The target was an HP0268 domain-containing protein from Helicobacter.

Target sequence: MDFKLAKSTSQSAETTITLKEIQESVKDQEKFFYFSNENNHKDLLKIVEQFNKSGRSAYLREAKFGLDEKEYIYELHII

Starting nanobody, numbered sequentially along the chain: QVQLQESGGGLVQAGGSLRLSCAASGHTFSTRPMGWFRQAPGKEREFVGAILVKIDYASYADSVKDRFTISRDNAKNTVYLEMNNLKPEDTAVYYCAAASPSALNFGNEAGIQYWGQGTQVTVSS

All structures and binding changes described here were computed, and none was measured in the laboratory.

The first step made F106D in the binder's CDR3, where Phe106 lay against target Phe65 and shared a backbone hydrogen bond with target Lys64. The variant was predicted to underperform the starting design, which remained the running best. It could not be placed reliably on the target, possibly because a carboxylate is costly to bury beside an aromatic ring.

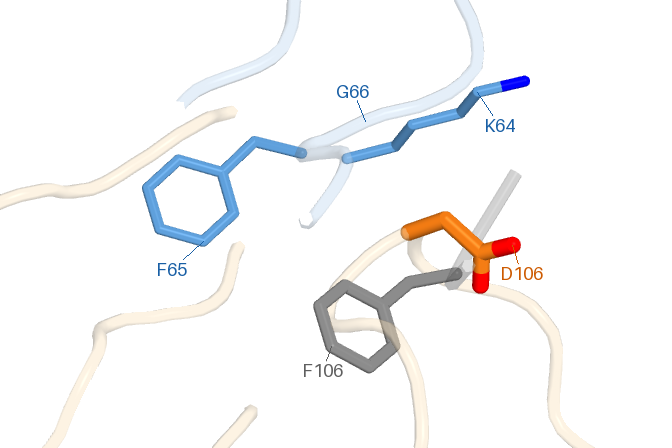
F106D near target Lys64, Phe65 and Gly66, with the old side chain gray, the new one orange and target residues blue. These views use one predicted model apiece and draw its polar contacts as dashes; the discussion ignores those that don't recur across predictions.

The next step paired P33I in CDR1 with L52I in CDR2. Pro33 had no consistent contact, while Leu52 rested on target Tyr34 and Phe65. This variant was expected to bind more avidly and became the running best. Ile33 grazed Phe65, Ile52 kept both aromatic partners, and binder Arg32 gained packing with target Phe32 and a salt bridge to target Glu75. The loops may have seated better, though neither substitution could be credited alone.

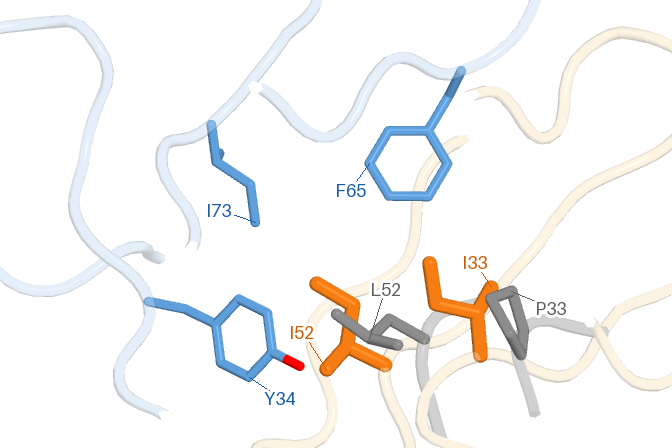
P33I and L52I with target Tyr34, Phe65 and Ile73.

I52Q then replaced the isoleucine lying against target Tyr34 and Phe65. Per the model, binding moved downward, and Ile52 was retained. No dependable pose emerged, but a polar amide probably suited this aromatic patch less well than a hydrocarbon side chain.

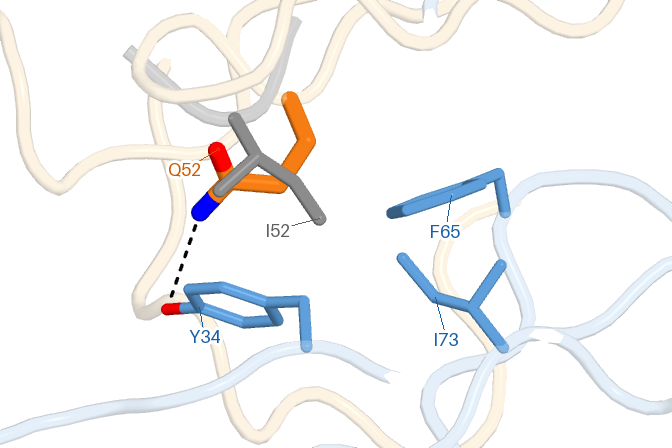
I52Q with target Tyr34, Phe65 and Ile73.

Y57R changed a CDR2 tyrosine that touched target Ala6, Lys7, Ser8, Phe65 and Ile73. The predicted effect was stronger binding, and the substitution was kept. Arg57 stayed against Phe65 and hydrogen-bonded to the Lys7 backbone, while binder Phe47 and Lys54 gained contacts with target Leu67 and Tyr34, respectively. A long, flexible hydrogen-bond donor may have suited this target loop better than a ring.

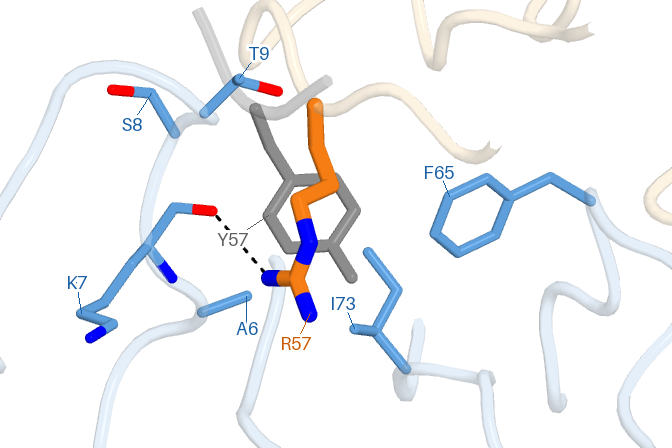
Y57R with target Ala6 to Thr9, Phe65 and Ile73.

A50I and F106L were introduced together. Ala50 in CDR2 touched target Phe65, and Phe106 retained its backbone bond to target Lys64. Carrying both, the binder was predicted to attach far less firmly, and the pair was discarded. Ile50 still met Phe65, and Leu106 kept the bond while contacting Lys64 and Phe65. Hydrogen bonds appeared elsewhere, but binder Leu104 left target Arg61 and Ala63, suggesting that repacking around Phe65 had displaced CDR3. Either substitution could have been responsible.

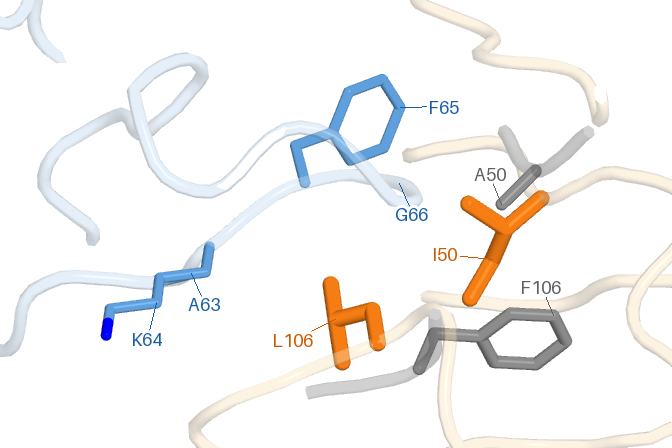
A50I and F106L with target Ala63 to Gly66.

P101I was evaluated next, at a CDR3 proline with no persistent target contact. This binder was modelled as binding more weakly than the running best and was dropped. Ile101 found no steady partner either. Binder Ser102 gained a hydrogen bond to target Glu75, but Leu104 lost its hold on target Arg61, Ala63 and the Lys64 backbone. Proline's rigidity may have been shaping the loop.

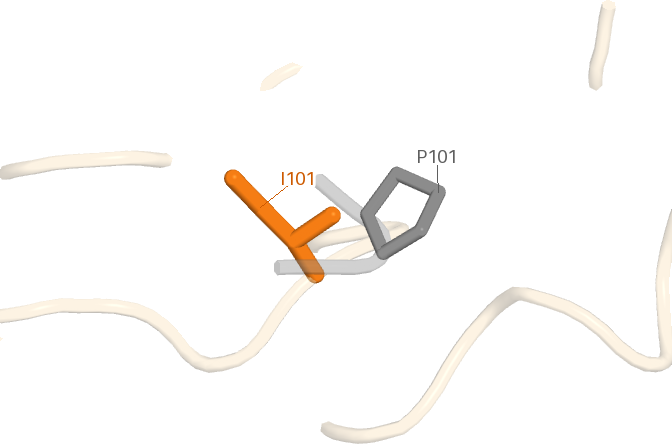
P101I, with the earlier binder superimposed on the new pose and no target residue near enough to draw.

A58T altered a CDR2 alanine whose backbone hydrogen-bonded to target Thr9. The resulting binder was predicted to underperform the running best, so alanine stayed. Thr58 lacked that bond and only brushed target Ser8, Phe65 and Glu71. In this setting, the branched side chain may have shifted the backbone away from Thr9.

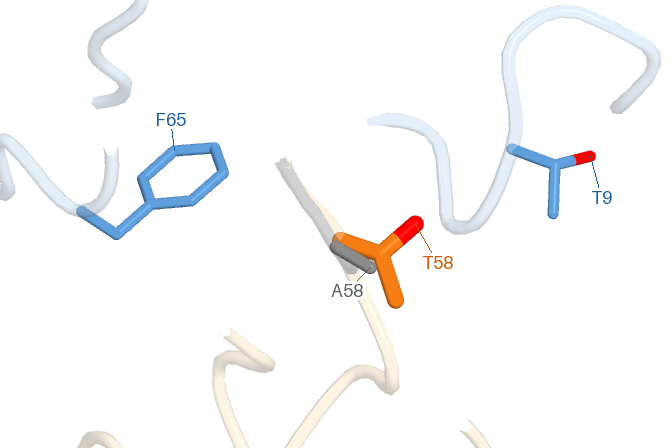
A58T with target Thr9 and Phe65.

The following step combined I33V and R57M. Both old residues touched target Phe65, and Arg57 also bonded to the backbone of target Lys7. The variant was expected to bind far less avidly and was set aside. Val33 had no stable contact, Met57 touched only target Ile73, and binder Leu104 lost contact with target Glu75. Valine has less reach and methionine's side chain cannot donate a hydrogen bond, so both may have contributed.

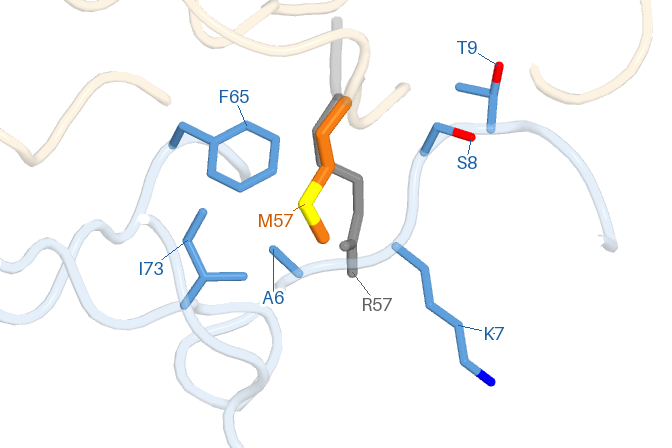
R57M with target Ala6 to Thr9, Phe65 and Ile73.

G107T added a side chain in CDR3 where glycine had only skimmed target Lys64, Gly66 and Leu67. Per the model, binding moved upward, giving a new running best. Thr107 settled against Lys64 and Gly66, plausibly filling vacant space. Binder Ser59 switched its hydrogen bond from target Glu71 to the backbone of target Phe65, and binder Phe47 lost contact with Gly66.

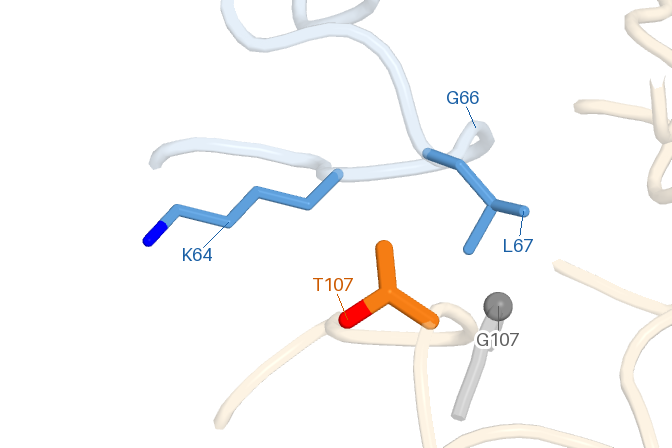
G107T with target Lys64, Gly66 and Leu67.

S102G removed the side chain of a CDR3 serine in marginal contact with target Arg61. The computed effect was weaker binding, and serine was retained. Gly102 made the same faint contact, so the contacts did not explain the result, although added loop flexibility was a possible cause.

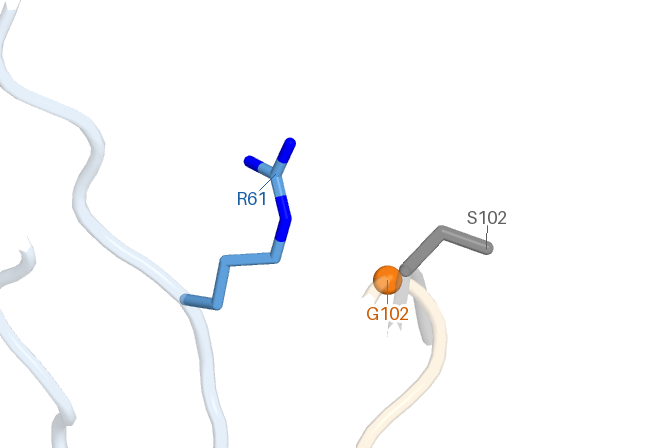
S102G with target Arg61.

P101I was tried again, with Pro101 now lightly touching target Arg61. Carrying it, the binder was expected to attach less firmly, and proline stayed. Ile101 only grazed target Glu75. Binder Phe47 regained target Gly66 and binder Arg32 moved away from the like-charged Arg61, but binder Phe29 and Ala50 lost target Phe32 and Phe65, respectively. These scattered changes again suggested a structural role for the proline.

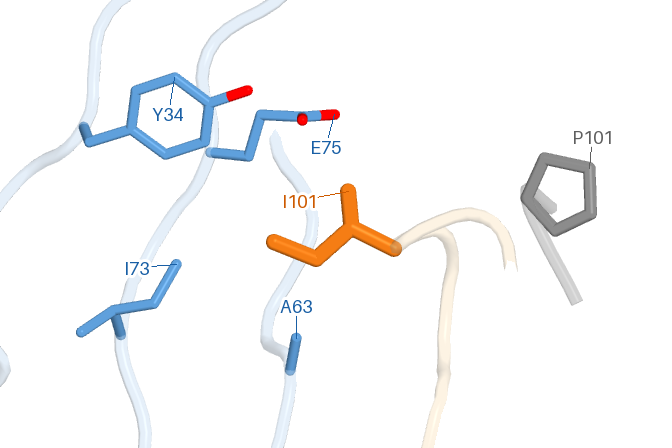
P101I with target Tyr34, Ala63, Ile73 and Glu75, the earlier binder superimposed on the new pose.

N105P was evaluated at a CDR3 asparagine resting against target Lys64. This binder was predicted to bind much more weakly and was rejected. Pro105 still touched Lys64, but amid rearranged hydrogen bonds, binder Asp56 lost its backbone pairing with target Thr9, and binder Phe29 and Lys54 no longer packed against target Phe32. Proline's restricted backbone may have tilted the whole binder.

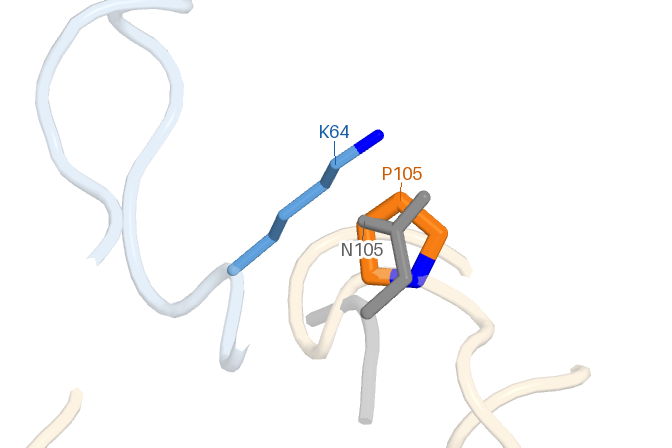
N105P with target Lys64.

K54R exchanged a CDR2 lysine that lay across target Phe32 and Tyr34. The variant was predicted to outperform the running best and took its place. Arg54 kept both partners, binder Ile55 gained target Ile73, and binder Thr107 lost target Gly66. The flat guanidinium group probably suited the aromatic rings better than lysine's amine.

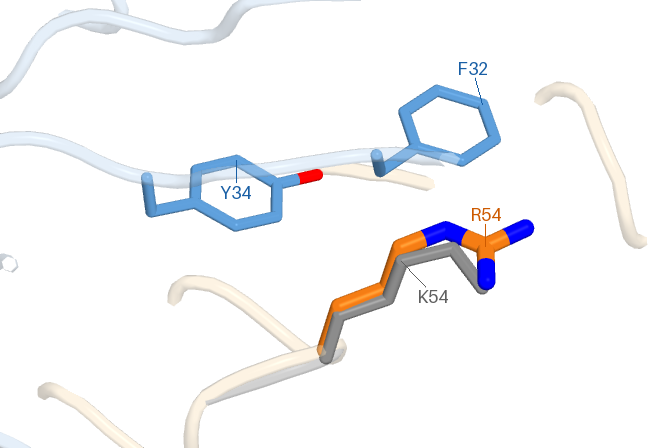
K54R with target Phe32 and Tyr34.

D56N neutralized a CDR2 aspartate that hydrogen-bonded through its backbone to target Thr9. The variant was expected to bind less avidly and was not kept. Asn56 merely brushed target Ser8, and binder Ala58 also lost its bond to Thr9. Binder Ile55 left target Ile73 and bonded to Ser8. Aspartate may therefore have supported the turn that aligned CDR2 with this target loop.

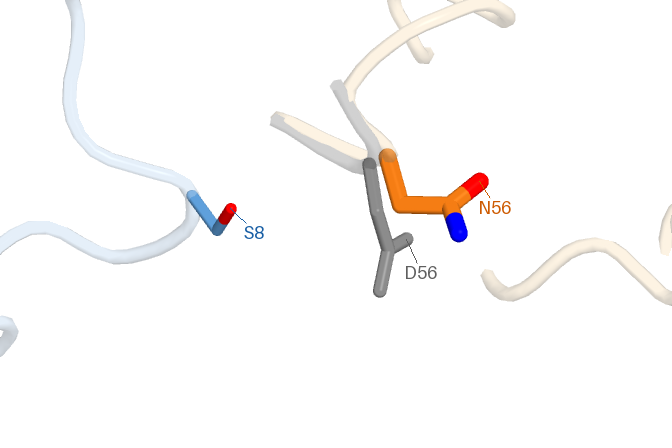
D56N with target Ser8.

L104G truncated a CDR3 leucine that contacted target Arg61, Ala63 and Glu75 and paired with the backbone of target Lys64. Modelled binding moved downward, and leucine was retained. Gly104 preserved only the backbone bond, and packing shifted or was lost at binder Ile33, Ile55 and Thr107. The leucine's bulk apparently added something that backbone pairing alone could not supply.

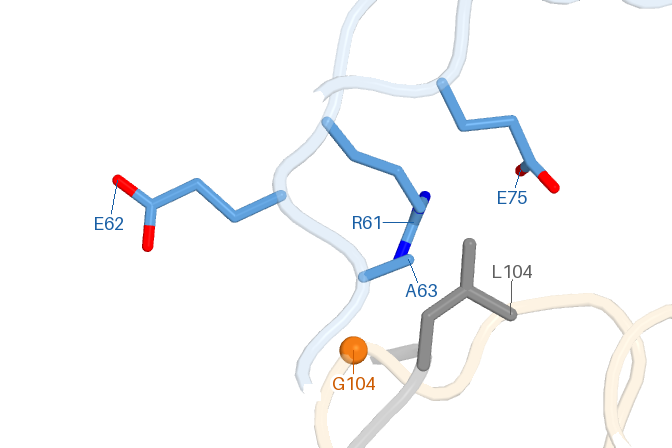
L104G with target Arg61, Glu62, Ala63 and Glu75.

A58T was revisited, with the Ala58 backbone still bonded to target Thr9. Predicted binding became neither appreciably stronger nor weaker, and the running best stood. This time Thr58 kept the bond and added another to Thr9, while binder Ser59 and Thr107 regained a bond to target Glu71 and contact with target Gly66, respectively. Preserving the backbone bond may explain why threonine was now tolerated.

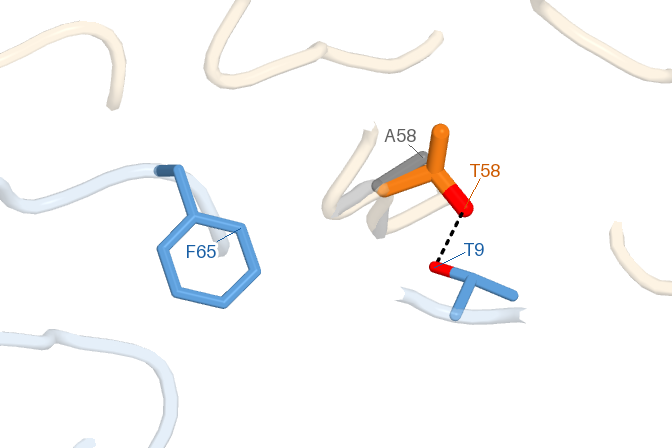
A58T with target Thr9 and Phe65.

I52L restored the original leucine where Ile52 contacted target Tyr34, Phe65 and Ile73. Carrying it, the binder was predicted to attach less firmly, so isoleucine stayed. Leu52 missed Ile73, and despite gains elsewhere, binder Phe29 and Arg32 both came away from target Phe32. This isolated reversal suggested that isoleucine's branching fitted the patch better and helped position CDR1.

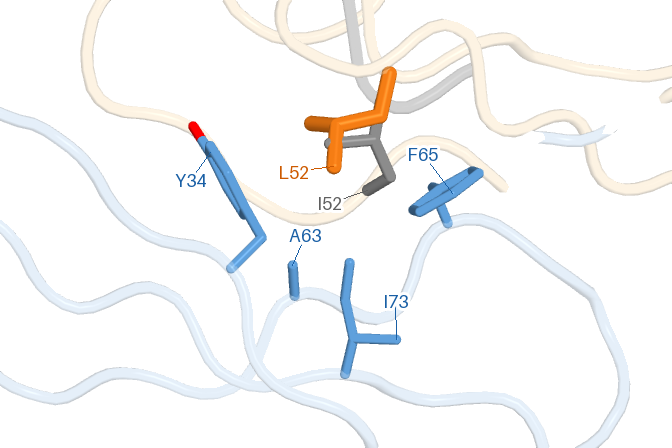
I52L with target Tyr34, Ala63, Phe65 and Ile73.

The best design overall carried P33I, L52I, K54R, Y57R and G107T. It was predicted to bind far better than the starting nanobody, with a confidently modelled interface.

Final sequence: QVQLQESGGGLVQAGGSLRLSCAASGHTFSTRIMGWFRQAPGKEREFVGAIIVRIDRASYADSVKDRFTISRDNAKNTVYLEMNNLKPEDTAVYYCAAASPSALNFTNEAGIQYWGQGTQVTVSS

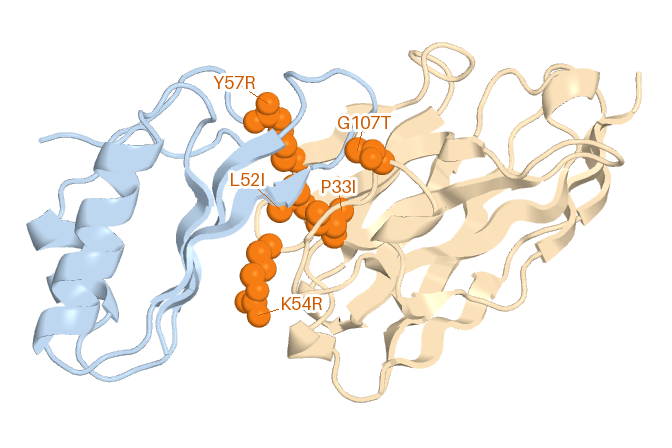
The final complex, with the target pale blue, the binder pale orange and side chains that differ from the start as orange spheres.

Taken together, the predictions favored covering the target's Phe32, Tyr34, Phe65 and Ile73 with well-fitted CDR2 side chains, notably isoleucine at binder position 52 and arginine at 54. Binder Phe29 and Arg32 extended this cover, the latter also forming a salt bridge to target Glu75. Along the target loop from Lys7 to Thr9, they favored arginine at binder position 57 and intact backbone bonds from Asp56 and Ala58. In CDR3, they favored a bulky hydrophobic Leu104 and an aromatic Phe106, both paired with the backbone of target Lys64, followed by threonine at 107.

The predictions disfavored glutamine at binder position 52, asparagine at 56 and aspartate at 106, as well as the pairs A50I with F106L and I33V with R57M. They also disfavored substitutions likely to reshape or loosen CDR3, namely isoleucine for Pro101, glycine at 102 or 104, and proline at 105, even where the original residue hardly touched the target.